# Side-chain swaps in a nanobody against a DUF2442 protein

The site on this bacterial DUF2442 domain-containing protein posed a problem of mixed chemistry: a binder had to cover nonpolar side chains on a helical surface while accommodating the charged residues around them. All structures and binding effects here were computed, and none is an experimental finding.

Target: MVRVRSVEIEPNFHLRLTFTNGETRCFDMRPYLDLPVFRRLRDPAFFALAHVEYGTVVWPGAIDIAPETLYERSMAVVRTETSHHA

Starting nanobody: QVQLVESGGGSVQPGGSLRLSCVVSGYTISTFFIGWFRQVPGKGLEWVSGINPSGSRTYYADSVKGRFTISQDNAKNTVYLQMNSLKPEDTAMYYCAAFDLEGDYDDGSTYWGKGTQVTVSS

Numbering is sequential along each chain and follows no antibody scheme. Initially, the binder's Phe33, Phe37, Trp47, Phe99, Leu101 and Trp112 covered a target patch formed by Ala45, Phe46, Leu49 and Pro60. Binder Ser109 and Thr110 hydrogen-bonded to target Arg40 and Asp43, respectively. Each round made one binder swap in the reference, the best design up to that point.

## Round 1: p.Phe99Asp

The predicted binding verdict for p.Phe99Asp was that it worsened. In CDR3, Phe99 had rested against target Ala45, Phe46 and Leu49, whereas the aspartate variant could not be placed reliably. A short, charged side chain probably covered this nonpolar patch poorly.

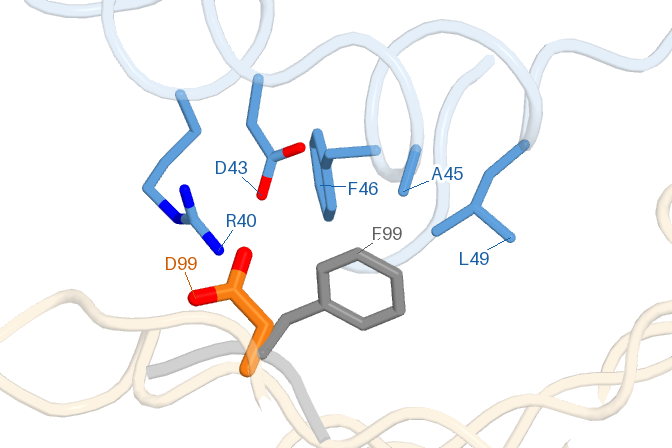
The p.Phe99Asp variant overlaid on the earlier pose, with the old side chain gray, the new one orange, and target residues including Ala45, Phe46 and Leu49 blue. Dashes in these pictures mark polar contacts in a single prediction; the text follows the consensus of the predictions, so the two can differ.

## Round 2: p.Thr31Arg

Given p.Thr31Arg, the model expected improved binding. Neither threonine nor arginine at this CDR1 position touched the target consistently, so direct contacts did not explain the gain. The variant became the reference.

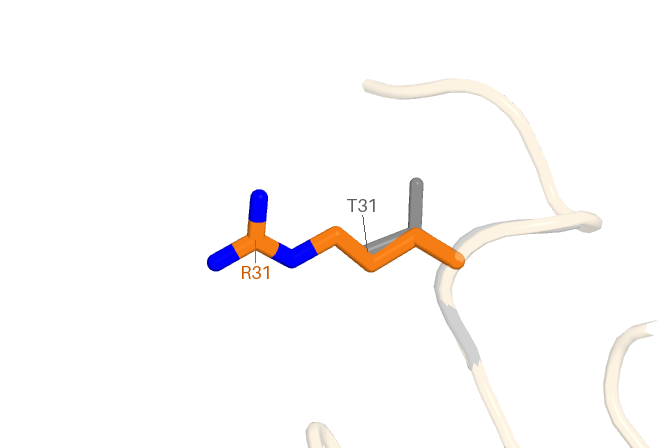
The p.Thr31Arg site, with the old binder overlaid on the new pose and no target residue near enough to draw.

## Round 3: p.Tyr59Gln

The p.Tyr59Gln variant was predicted to bind far less tightly than the reference. Tyr59, in CDR2, had lain against target His51 and hydrogen-bonded to Glu53, both strand residues. Glutamine left the pose uncertain, suggesting that hydrogen-bonding ability could not replace the ring's packing surface.

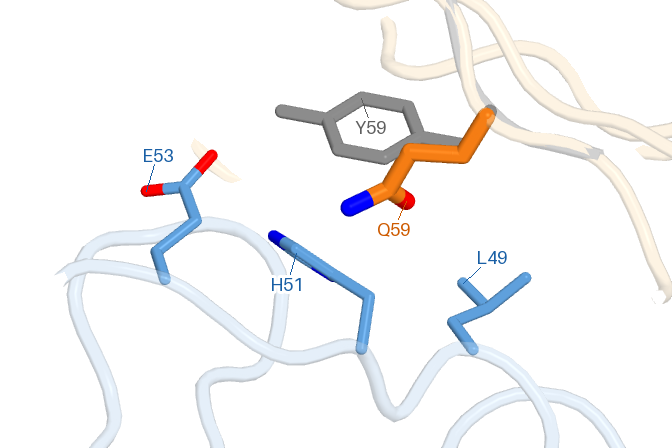
The p.Tyr59Gln variant overlaid on the earlier pose, near target His51 and Glu53.

## Round 4: p.Tyr59Leu

When evaluated, p.Tyr59Leu neither helped nor hurt predicted binding appreciably. Leucine kept the contact with target His51 but lost the hydrogen bond to Glu53, implying that nonpolar bulk mattered more than that bond. The reference retained tyrosine.

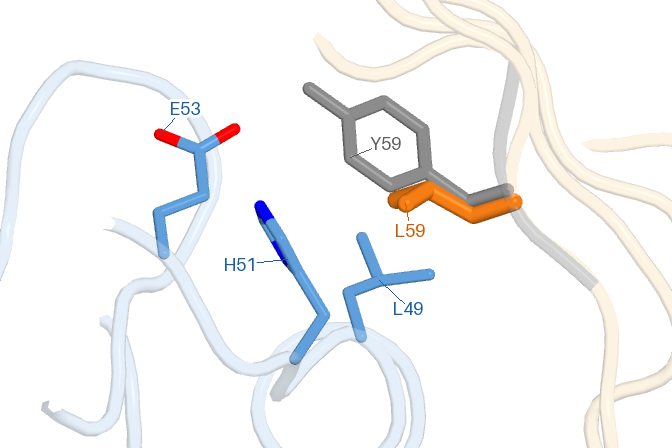
The p.Tyr59Leu swap beside target His51 and Glu53.

## Round 5: p.Phe33Leu

Carrying p.Phe33Leu, the nanobody was predicted to be a much weaker binder. The CDR1 ring had contacted target Leu49 and Pro60, and no dependable pose emerged with leucine. Although hydrophobic, the smaller, branched side chain may have fitted these residues poorly.

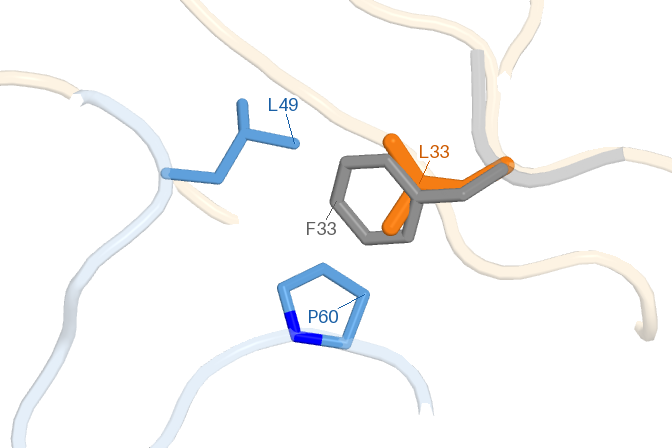
The p.Phe33Leu variant overlaid on the earlier pose, near target Leu49 and Pro60.

## Round 6: p.Thr28Ser

For p.Thr28Ser, the computed verdict was roughly steady binding. This CDR1 position made no lasting target contact with either residue, so removing a methyl group plausibly cost little. Thr28 stayed.

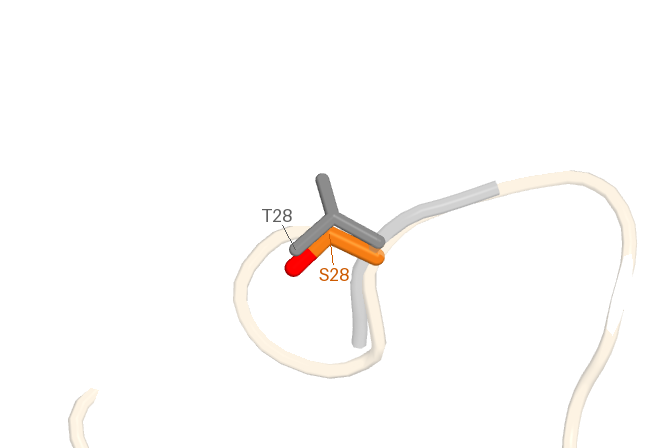
The p.Thr28Ser site, with no target residue near enough to draw.

## Round 7: p.Phe99Trp

With p.Phe99Trp, the model expected greatly diminished binding. Phenylalanine's fit against target Ala45, Phe46 and Leu49 gave way to an uncertain placement. Aromaticity alone was apparently insufficient, perhaps because the larger indole crowded the space.

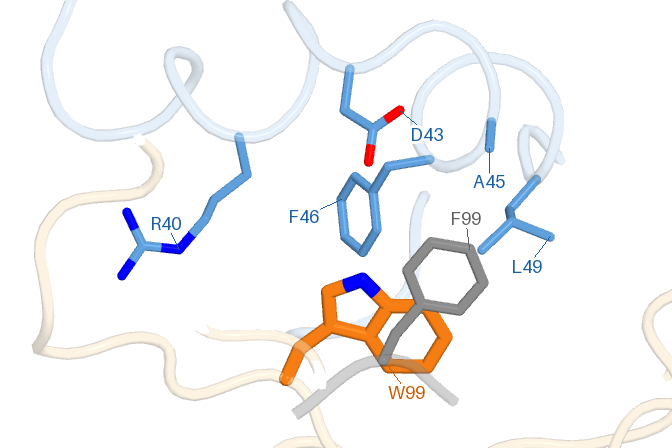
The p.Phe99Trp swap among target Ala45, Phe46 and Leu49.

## Round 8: p.Phe99Glu

The p.Phe99Glu variant was expected to hold the target far less tightly than the reference. No credible arrangement replaced the ring's contacts with target Ala45, Phe46 and Leu49. Like aspartate, glutamate would have brought a carboxylate to a surface offering little compensation for its lost water.

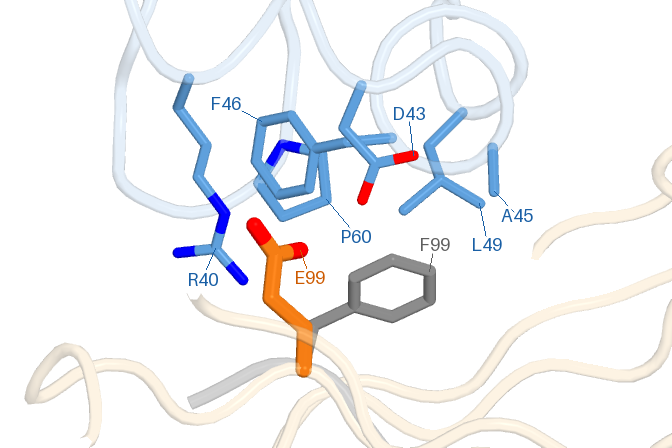
The p.Phe99Glu variant overlaid on the earlier pose, near target Ala45, Phe46 and Leu49.

## Round 9: p.Phe99Met

On evaluation, p.Phe99Met hurt predicted binding severely. Methionine was nonpolar, like the target's Ala45, Phe46 and Leu49, yet the complex could not be modelled with confidence. A flexible chain probably could not reproduce the flat, rigid face that phenylalanine had presented to them.

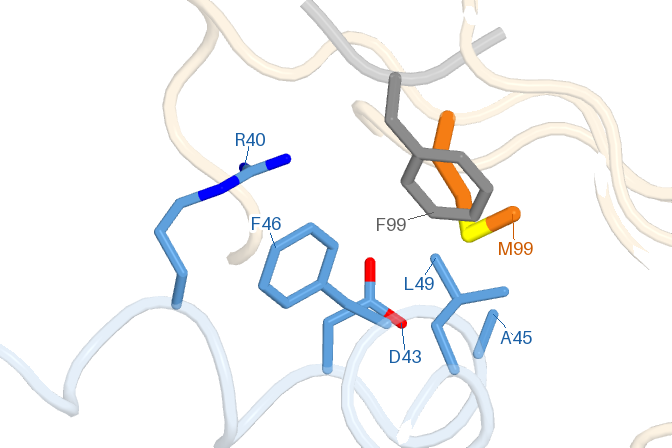
The p.Phe99Met swap among target Ala45, Phe46 and Leu49.

## Round 10: p.Leu101Asp

With p.Leu101Asp, the design was computed to be a far weaker binder. Leu101, in CDR3, had nestled against target Phe46 and Pro60, while aspartate yielded no reliable pose. The two side chains branch similarly, pointing to charge and lost hydrophobic surface as likely causes.

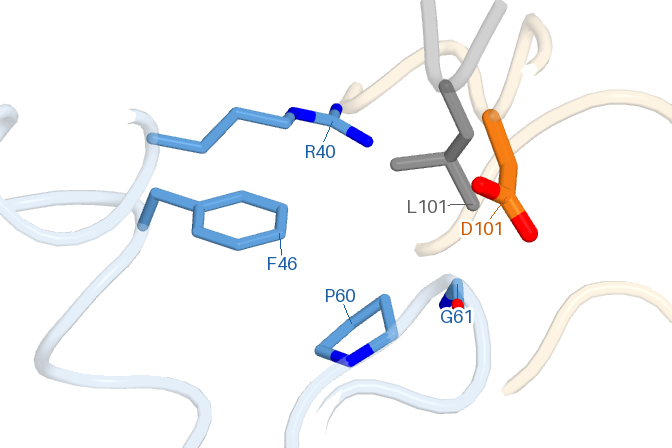
The p.Leu101Asp swap near target Phe46, Pro60 and Gly61.

## Round 11: p.Phe33Met

The modelled verdict on p.Phe33Met was sharply worsened binding. Phenylalanine had bridged target Leu49 and Pro60, but methionine left the binder's position unresolved. Together with leucine, this suggested a need for a ring, whose face can stack well against proline.

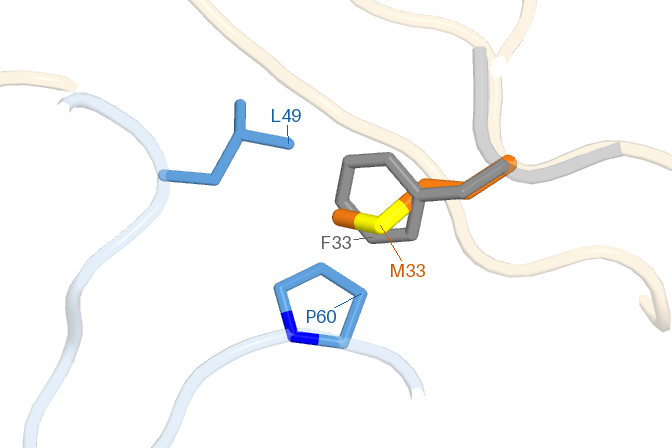
The p.Phe33Met variant overlaid on the earlier pose, near target Leu49 and Pro60.

## Round 12: p.Phe99Leu

Given p.Phe99Leu, binding was expected to fall steeply. Leucine produced no trustworthy counterpart to the ring's packing on target Ala45, Phe46 and Leu49. Acidic, aliphatic and larger aromatic replacements had all fared worse, consistent with a space matched closely to phenylalanine.

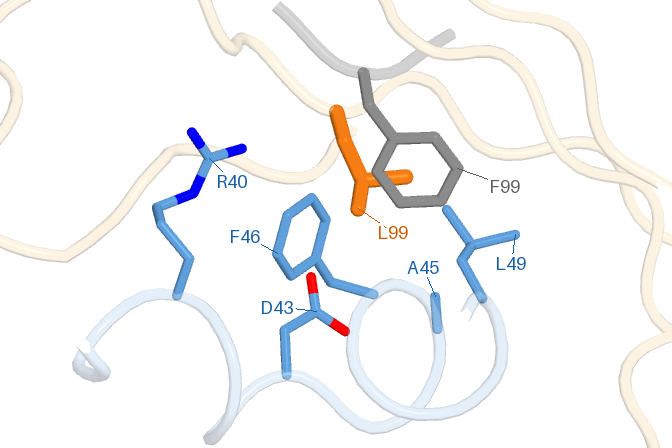
The p.Phe99Leu swap among target Ala45, Phe46 and Leu49.

## Round 13: p.Phe33Gly

The p.Phe33Gly variant was modelled as binding much less tightly than the reference. Glycine removed the entire side chain that had met target Leu49 and Pro60, and the pose became uncertain. It may also have loosened CDR1.

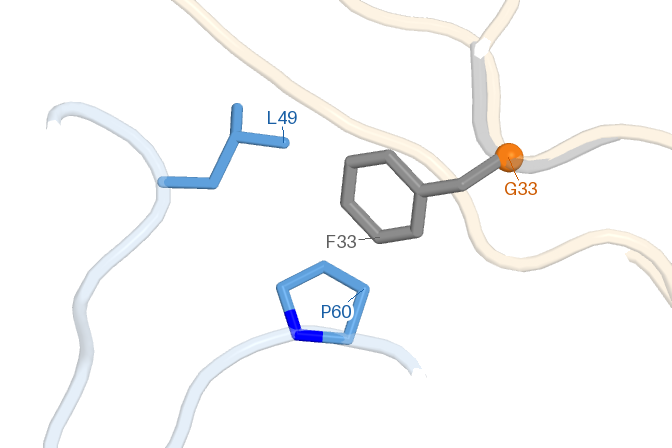
The p.Phe33Gly variant overlaid on the earlier pose, near target Leu49 and Pro60.

## Round 14: p.Arg57Ser

Evaluation of p.Arg57Ser showed essentially no help or harm to predicted binding. Arg57, in CDR2, had formed a salt bridge with target Glu53, whereas serine made no persistent contact. Competition from water may have left that ion pair worth little. The reference kept arginine.

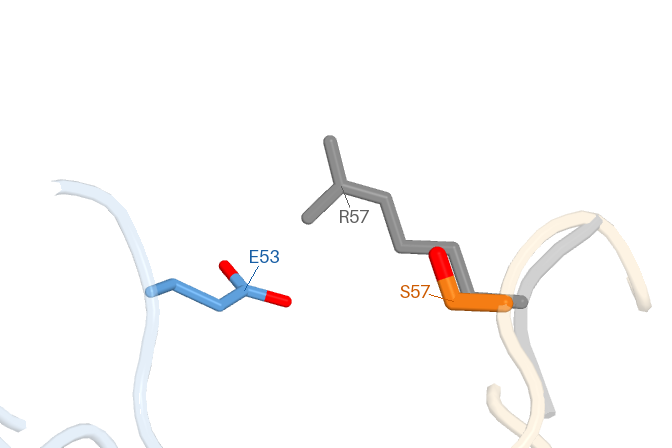
The p.Arg57Ser swap beside target Glu53.

## Round 15: p.Phe33Thr

Carrying p.Phe33Thr, the nanobody was expected to be far weaker than the reference. No convincing pose replaced the packing against target Leu49 and Pro60. Small and partly polar, threonine probably supplied too little of the surface the ring had provided.

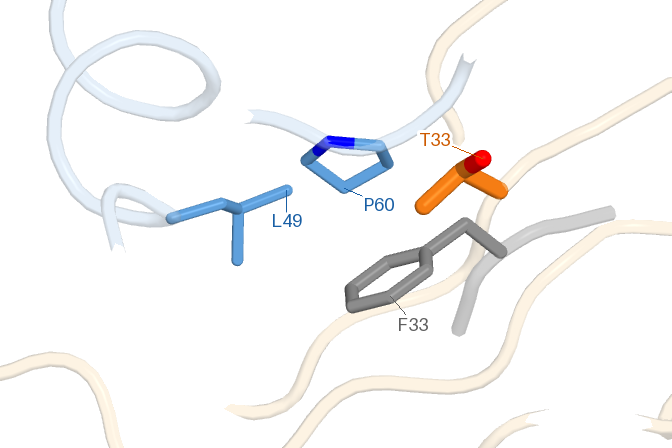
The p.Phe33Thr swap near target Leu49 and Pro60.

## Round 16: p.Gly108Gln

The predicted verdict for p.Gly108Gln was improved binding. Gly108, in CDR3, had made no stable contact, but glutamine leaned against target Arg40, and binder Phe99 now touched that arginine too. The added side chain may have helped settle Arg40 against the loop. This variant, which also carried Arg31, became the reference.

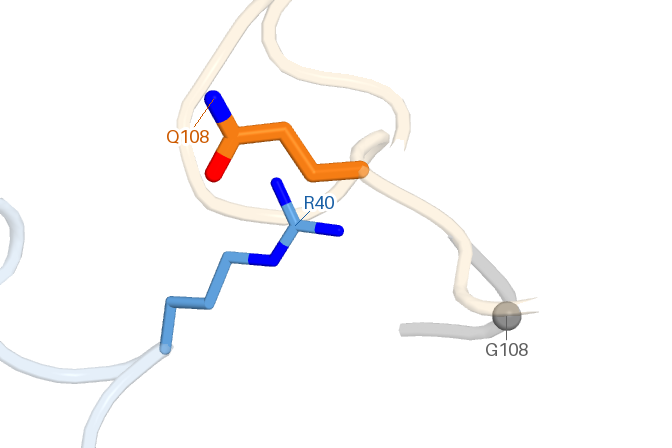
The p.Gly108Gln swap beside target Arg40, with the old binder overlaid on the new pose.

## Round 17: p.Tyr59Ser

For p.Tyr59Ser, the model anticipated much diminished binding. In this reference, Tyr59 lay against target His51 without the earlier hydrogen bond to Glu53. Serine gave no secure placement. Its contrast with leucine again suggested that the position needed nonpolar bulk.

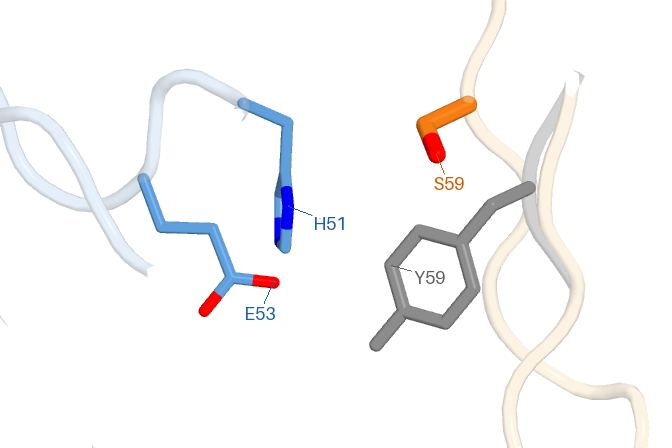
The p.Tyr59Ser swap near target His51 and Glu53.

## Round 18: p.Phe33Tyr

The p.Phe33Tyr variant was predicted to bind more tightly than the reference. Tyrosine preserved the contacts with target Leu49 and Pro60, in keeping with the inferred need for a ring. No new contact accounted for the hydroxyl's benefit. The swap joined Arg31 and Gln108 in the new reference.

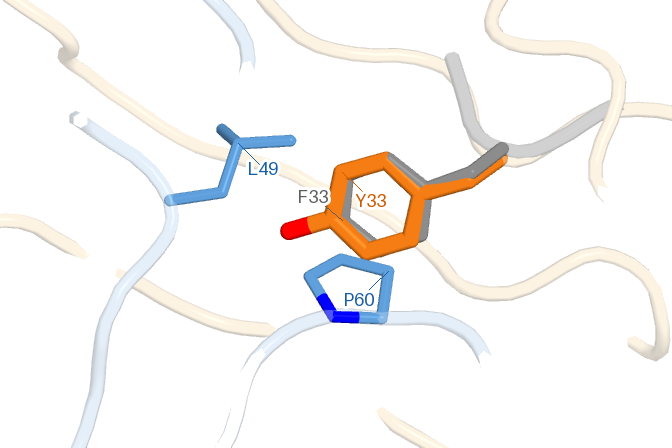
The p.Phe33Tyr swap beside target Leu49 and Pro60.

## Round 19: p.Leu101Phe

When assessed, p.Leu101Phe hurt computed binding badly. Leucine had fitted against target Phe46 and Pro60, but phenylalanine left the complex poorly defined. Alongside the aspartate result, this implied that the position needed both nonpolar character and a compact shape.

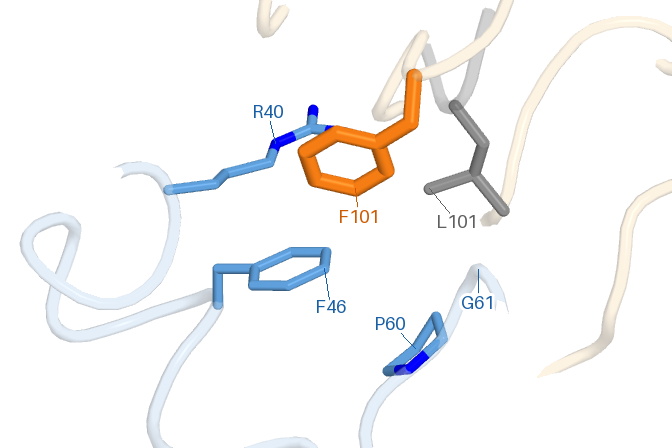
The p.Leu101Phe variant overlaid on the earlier pose, near target Phe46, Pro60 and Gly61.

## The resulting design

The best design carried p.Thr31Arg, p.Phe33Tyr and p.Gly108Gln. It was predicted to bind far better than the starting nanobody, with moderate confidence in the modelled interface.

Final nanobody: QVQLVESGGGSVQPGGSLRLSCVVSGYTISRFYIGWFRQVPGKGLEWVSGINPSGSRTYYADSVKGRFTISQDNAKNTVYLQMNSLKPEDTAMYYCAAFDLEGDYDDQSTYWGKGTQVTVSS

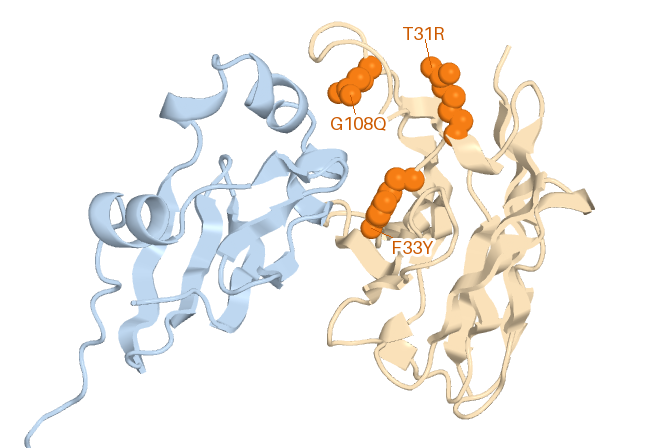
The final complex, with the target pale blue, the binder pale orange and side chains that differ from the start as orange spheres.

## What the target wants from a binder

The predictions favored closely fitted nonpolar coverage of target Ala45, Phe46, Leu49 and Pro60. On the binder, that meant phenylalanine at 99, leucine at 101 and an aromatic ring at 33, preferably tyrosine. Framework Phe37, Trp47 and Trp112 completed the coverage but were never varied. Binder position 59 needed a substantial packing surface, tyrosine or leucine, against target His51, whereas polar bonds to target Glu53 appeared dispensable individually.

Around this patch, the models favored binder Gln108 against target Arg40, which also formed hydrogen bonds with binder Asp100, Ser109 and Thr110. Binder Tyr105 met target Pro36 and Val37, and binder Asp106 paired with target Arg39, though neither was tested. Arginine was preferred at binder position 31 for reasons the contacts did not reveal.

The predictions argued against acids at binder positions 99 and 101, nonaromatic residues at 33 and 99, and glutamine or serine at 59. They also disfavored extra bulk in the form of tryptophan at 99 or phenylalanine at 101, where shape seemed to matter as much as hydrophobicity.